The target was the putative iron-only hydrogenase system regulator from Bacillota.

Target sequence: MENKIAILSIVVNQKTAENIDQLNSLLHDYQDMIVGRMGIPYRERKVSLIAVIVDGLEDDINSLSGKLGMVPNVTVKTSYANTKDDR

Starting minibinder sequence: SDDPESPVARIARAMLEAFAEVARELGASADLERDGRSYWLDVDSDDPELAMRLLSVFSGAVADGIYVREESDSPEAAREEYRRIFRERLRRS

Predicted structure:
């Protein structure tokens, strides 16, 4: 099985201690495939904007994405990266 | 600290370093930390329009341009290419 590279674009629409804790717990559970992340708070609307770069099996990436999407007020979009031949 | 990491992890670090520099040039704060084998970049700005532009540019550029030239180029070359990409997208945003 070959690893895939993807970015998960995560929006936390209404930040609470609970949904942030759930989000962070999920990211911790999958930390072995996370190679980078960037976060920007948008404080005016209590929104967190998060991008997570992953390198892992497609099944694991999809599993993380699905679990993140189950967290209340969290939306996730998974974009698989182009290979260097497809750029 | 010497992670015999994949080329993907090296690319991710170069992207985040480049983005941090560009964000700082625009007046945002940017703190890049290593956490085990991954890198976390925290970007913050008191200007909500800048914050949204930065996220949009990062997400779009990463999805489109995660590829960089091969390892024969230095890590500095990869960071320079990402800086160019981010600056161009910010100018257009």
């Amino acid at each position: 099985m070959e690893n895939k590279i993807a970015i998960l674009s995560i929006v936390v629409n209404q930040k609470t201690a609970e949904n942030i804790d759930q989000l962070n717990s999920l990211l911790h559970d999958y930390q072995d495939m996370i190679v980078g992340r960037m976060g920007i708070p948008y404080r005016e609307r209590k929104v967190s904007l998060i991008a997570v770069i992953v390198d892992g099996l497609e099944d694991d990436i999809n599993s993380l994405s699905g679990k993140l999407g189950m967290v209340p007020n969290v939306t996730v979009k998974t974009s698989y990266a182009n290979t260097k031949d497809d750029r | 600290s010497d992670d015999p990491e994949s080329p993907v992890a090296r690319i991710a670090r170069a992207m985040l370093e480049a983005f941090a520099e560009v964000a700082r040039e625009l007046g945002a704060s940017a703190d890049l930390e290593r956490d085990g084998r991954s890198y976390w970049l925290d970007v913050d700005s008191d200007d909500p329009e800048l914050a949204m532009r930065l996220l949009s540019v990062f997400s779009g550029a990463v999805a489109d341009g995660i590829y960089v030239r091969e390892e024969s180029d230095s890590p500095e070359a990869a960071r320079e290419e990402y800086r160019r990409i981010f600056r161009e997208r910010l100018r257009r945003s």

All structures and changes in binding were computed predictions, and none was checked by experiment.

## Asp42Asn

Asp42Asn was predicted to be beneficial and became the parent sequence. Both side chains, on the binder's second strand, only grazed target Gly39. Removing a negative charge may have helped, but the contacts did not explain the gain.

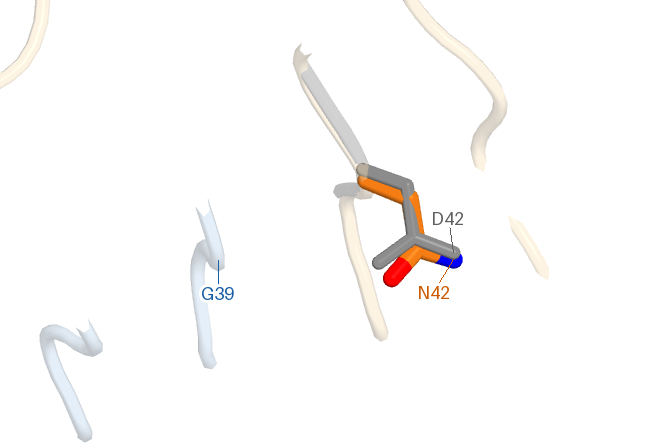
Asp42Asn beside target Gly39, with the old side chain gray, the new one orange and target residues blue. Dashes in these pictures mark polar contacts in a single prediction; the text goes by what most predictions agree on, which may be fewer bonds.

## Ala12Phe + Arg69Glu

This mutant was predicted to bind much more weakly. In the binder's first helix, Ala12 had rested against target Val35, while phenylalanine also reached Ile5 and Ile53. In the second helix, Glu69 lost arginine's faint contact with target Asp85, and binder Asp44 left target Pro41. Crowding by the ring or the charge reversal could have been responsible.

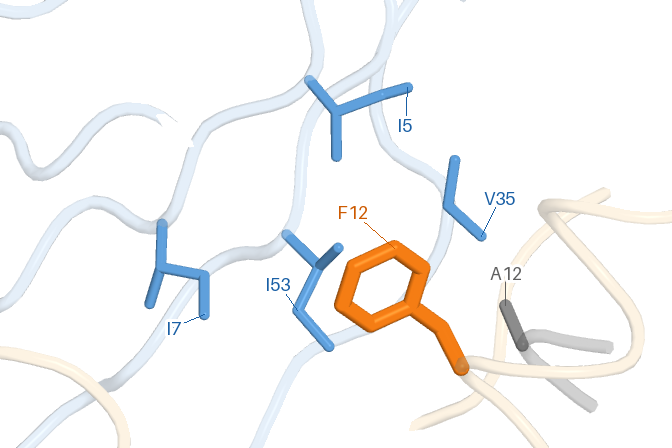
Ala12Phe with target Ile5, Ile7, Val35 and Ile53.

## Asp44Glu

Weaker binding was predicted for Asp44Glu. On the binder's second strand, aspartate had packed against target Pro41 and formed a salt bridge with Arg43. Glutamate kept the charge but made no stable contact, suggesting that side-chain length mattered too.

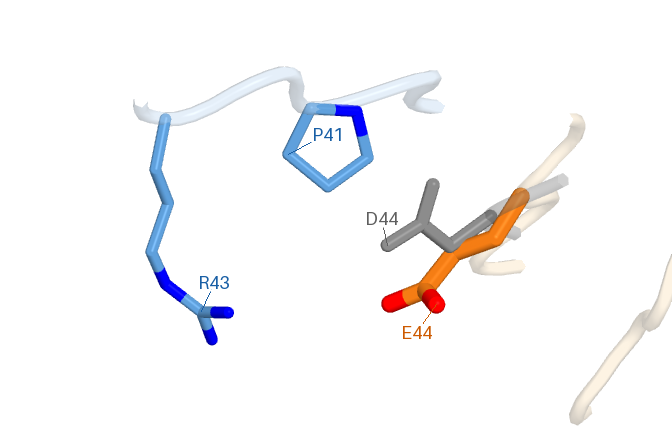
Asp44Glu with target Pro41 and Arg43.

## Leu54Pro

Leu54Pro was predicted to be strongly deleterious. Leucine, in the binder's second helix, had only brushed target Met38 and Ile40, and proline made no lasting contact. Binder Ala12 and Leu16 gained packing on target Ile53, while binder Asp44 lost target Pro41. Proline lacks a backbone amide hydrogen, so it may have disturbed the helix and shifted the binding face.

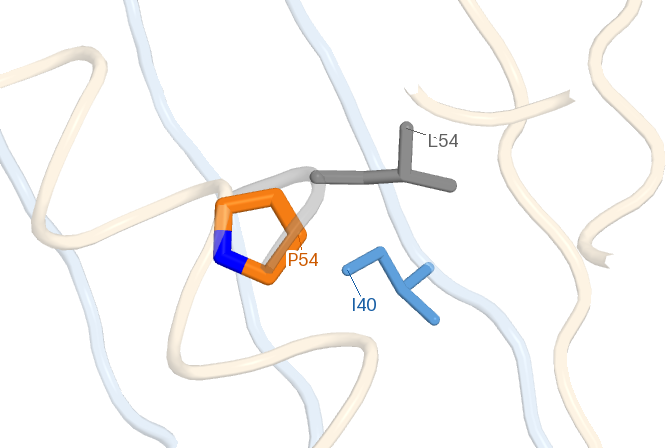
Leu54Pro near target Ile40.

## Asp44Trp + Met52Val

The pair was predicted to bind more weakly than the parent sequence. Binder Trp44 gave up the salt bridge to target Arg43 and hardly touched Pro41. In the binder's second helix, Met52 had packed against target Tyr42, whereas the shorter valine just skimmed Leu49. Either loss could have contributed, although the first echoed Asp44Glu.

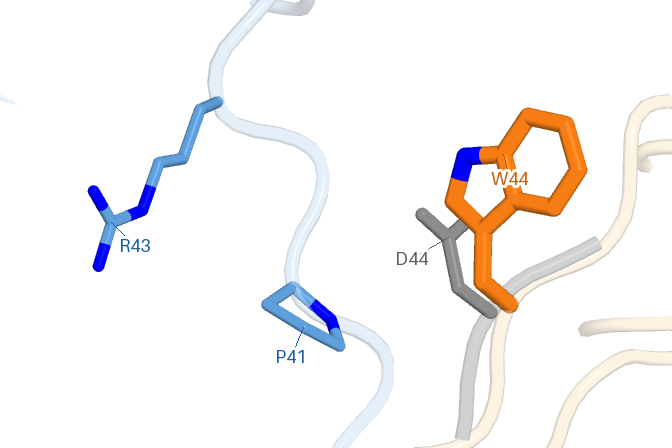
Asp44Trp with target Pro41 and Arg43.

## Ala12Glu + Ser45Tyr

These substitutions together were predicted to be highly deleterious. Binder Ser45, in a loop, had scarcely reached target Arg43. Tyrosine packed against target Ile40 and Tyr42, and the residue hydrogen-bonded with Pro41, Arg43 and Glu44. Binder Glu12 still lay against target Val35, placing a charge on a hydrophobic surface. That cost may have outweighed the new contacts, but neither substitution was tested alone.

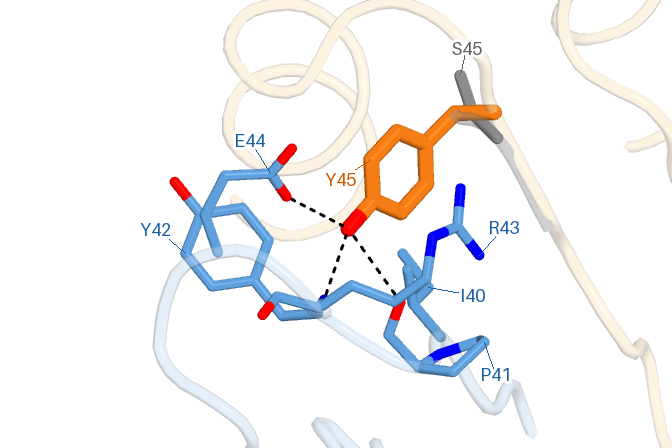
Ser45Tyr with target Ile40, Pro41, Tyr42, Arg43 and Glu44.

## Leu54Thr

The Leu54Thr mutant was predicted to bind far more weakly. Threonine kept leucine's marginal contacts with target Met38 and Ile40, though binder Asp44 again lost target Pro41. Threonine and proline are both smaller and poorer helix formers than leucine, so Leu54 probably supported the binder's own fold.

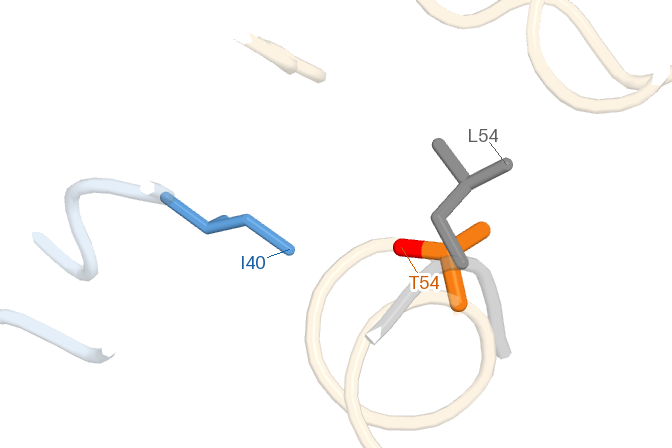
Leu54Thr near target Ile40.

## Phe19Tyr

Phe19Tyr was predicted to be neutral, leaving the parent sequence in place. Either ring, projecting from the binder's first helix, packed against target Met38. The added hydroxyl was apparently tolerated but found no partner on the target.

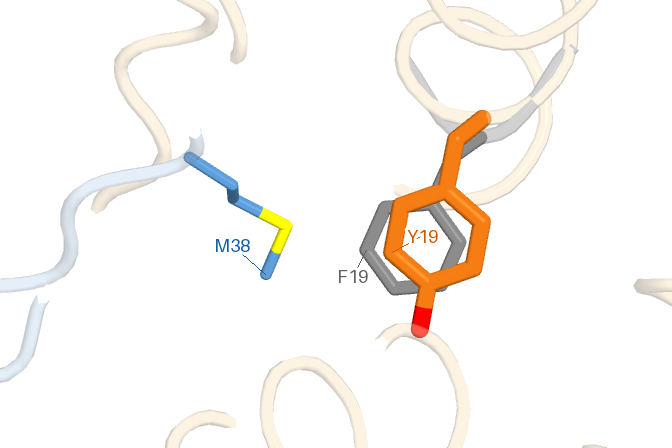
Phe19Tyr with target Met38.

## Leu55Phe

Leu55Phe was predicted to bind more tightly and was carried forward with Asn42. In the binder's second helix, leucine had contacted target Met38 and Leu49. Phenylalanine kept Leu49 and traded Met38 for Ser9, Ile50 and Ala51, while binder Ser59 gained a hydrogen bond to target Ser9. The broad ring probably covered this largely nonpolar patch of the target's sheet more fully.

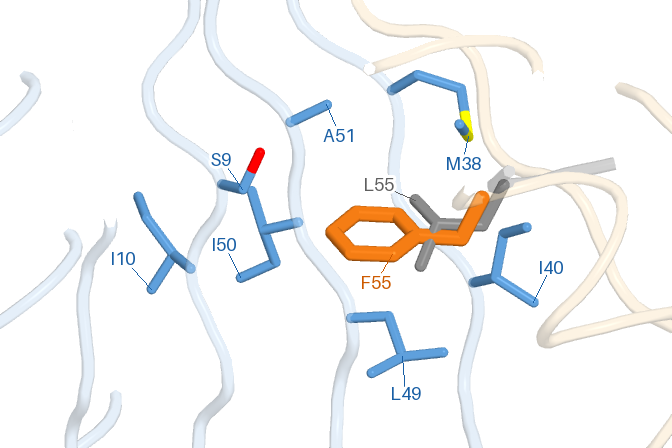
Leu55Phe with target Ser9, Ile10, Met38, Ile40, Leu49, Ile50 and Ala51.

## Leu16Glu

Much weaker binding was predicted for Leu16Glu. Leucine, in the binder's first helix, had only lightly touched target Gly36, Arg37 and Met38. The mutant could not be placed reliably on the target, so its contacts were unknown. A charge here may have disrupted hydrophobic packing within the binder.

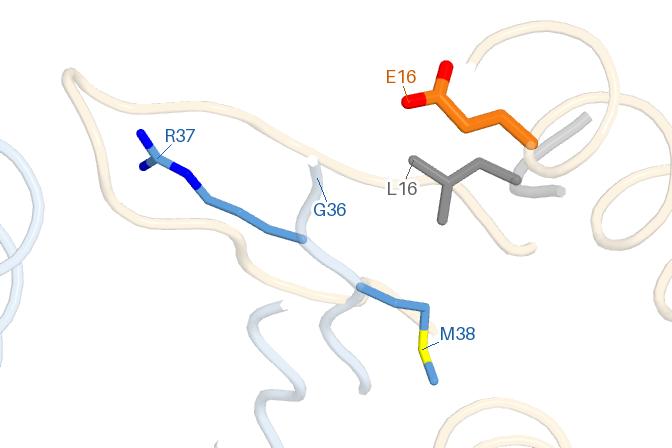
Leu16Glu, with the mutant laid onto the parent's pose, near target Gly36, Arg37 and Met38.

## Arg37Lys + Ser59Pro

This combination was predicted to be beneficial, and both substitutions joined the parent sequence. Lys37, in a binder loop, preserved arginine's salt bridge with target Asp32. In the second helix, Pro59 exchanged serine's hydrogen bond to target Ser9 for packing against Ile7. Binder Val8 and Ala9 gained contacts with target Ile5 and Val35, respectively, and binder Phe55 traded target Ala51 for Val11. Better hydrophobic packing was a plausible cause, though the credit could not be divided between the substitutions.

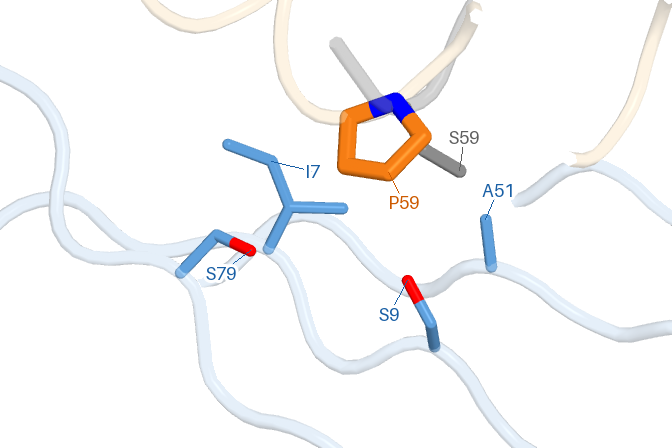
Ser59Pro with target Ile7, Ser9, Ala51 and Ser79.

## Val62Lys

Val62Lys was predicted to be deleterious. Valine, in the binder's second helix, had sat against target Ile7 and Ile53, whereas lysine only grazed target Lys77. Binder Ala12 and Leu16 picked up target Ile53, but binder Lys37 lost its salt bridge and binder Phe55 lost target Ser9 and Val11. A long, charged side chain seemed ill suited to the two isoleucines.

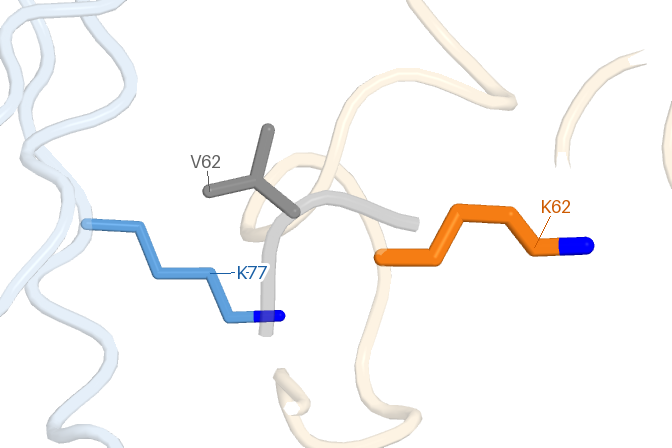
Val62Lys near target Lys77, with the parent binder laid onto the mutant's pose.

## Val43Ile

Essentially unchanged binding was predicted for Val43Ile, which was not kept. Both residues, on the binder's second strand, packed against target Met38 and Ile40 and made a backbone hydrogen bond with Gly39. Both are branched, hydrophobic and suited to strands, which probably made them interchangeable.

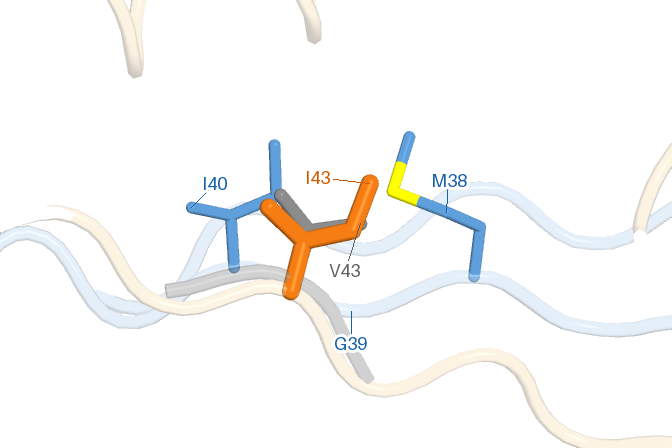
Val43Ile with target Met38, Gly39 and Ile40.

## Asp64Glu

Asp64Glu was predicted to be neutral and was set aside. Neither acid, in the binder's second helix, made a persistent target contact. The salt bridge between binder Lys37 and target Asp32 disappeared without an evident penalty, suggesting that it was dispensable.

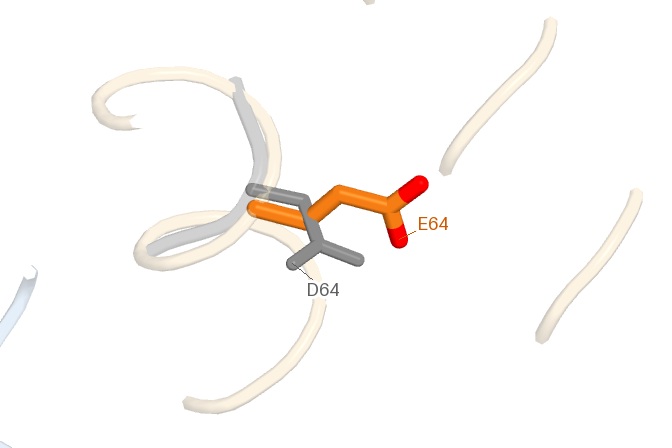
Asp64Glu, with no target residue close enough to be drawn.

## Ser38Ala + Tyr39Trp

This mutant was predicted to bind about as tightly as the parent sequence, which was retained. On the binder's second strand, Ala38 kept serine's contact with target Val35 and added Ile34. Trp39 preserved tyrosine's backbone hydrogen bond to target Arg37, an interaction that needs no particular ring.

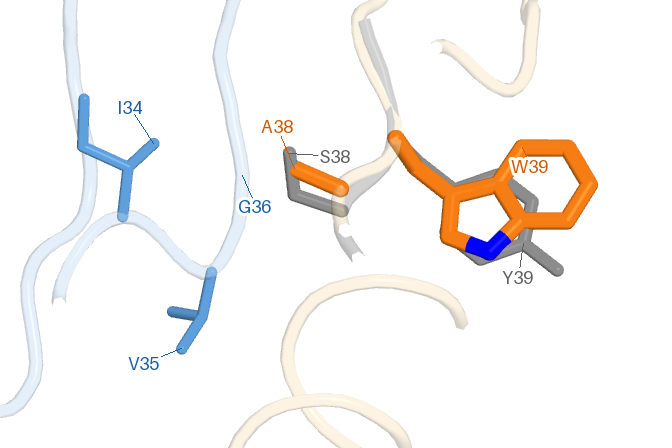
Ser38Ala + Tyr39Trp with target Ile34, Val35 and Gly36.

## Ser72Ile

No appreciable change in binding was predicted for Ser72Ile, and it was not adopted. Neither residue in this binder loop engaged the target steadily, so the added hydrophobic surface had no partner there.

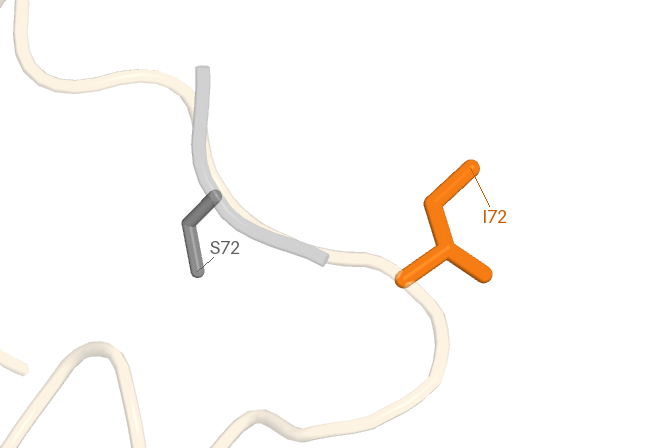
Ser72Ile, with the parent binder laid onto the mutant's pose and no target residue close enough to be drawn.

## The design and its interface

The best design carried Arg37Lys + Asp42Asn + Leu55Phe + Ser59Pro. It was predicted to bind much more tightly than the starting minibinder, with a confidently modelled interface.

Final sequence: SDDPESPVARIARAMLEAFAEVARELGASADLERDGKSYWLNVDSDDPELAMRLFSVFPGAVADGIYVREESDSPEAAREEYRRIFRERLRRS

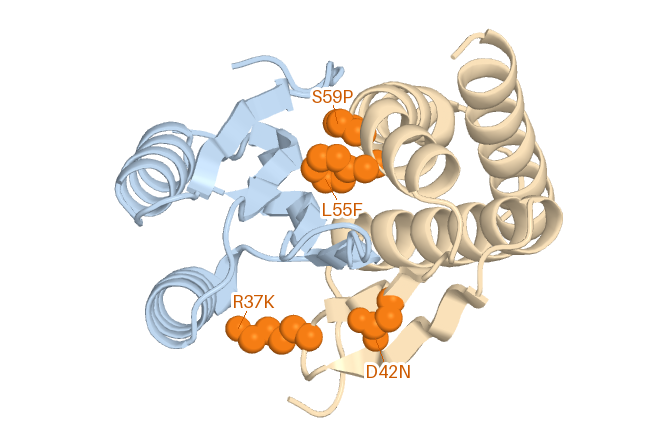
The whole final complex, with the target pale blue, the binder pale orange and side chains differing from the start as orange spheres.

The predictions favored a binder strand paired with the target's sheet, with backbone hydrogen bonds from binder positions 39, 41 and 43 to target Arg37 and Gly39. Binder Leu41, valine or isoleucine at 43, and phenylalanine or tyrosine at 19 covered target Met38. At the strand's end, aspartate was preferred at 44, opposite target Arg43, while asparagine outperformed aspartate at 42.

Hydrophobic helix faces supplied most of the remaining interface. Binder Val8, Ala9 and Ala12 lay against target Val35, and binder Met52 against target Tyr42 and Leu49. Phenylalanine was favored over leucine at binder position 55, beside target Leu49 and Ile50. Binder Phe58, Pro59 and Val62 gathered around target Ile7, with Phe58 and Val62 also covering target Ile53.

The predictions argued against charges at binder positions 16 and 62, longer side chains at 44, and proline or threonine in place of Leu54, even though Leu16 and Leu54 had little direct contact. Bulk or charge at 12 was also suspect, although tested only in pairs. Extra contacts alone did not ensure tighter predicted binding.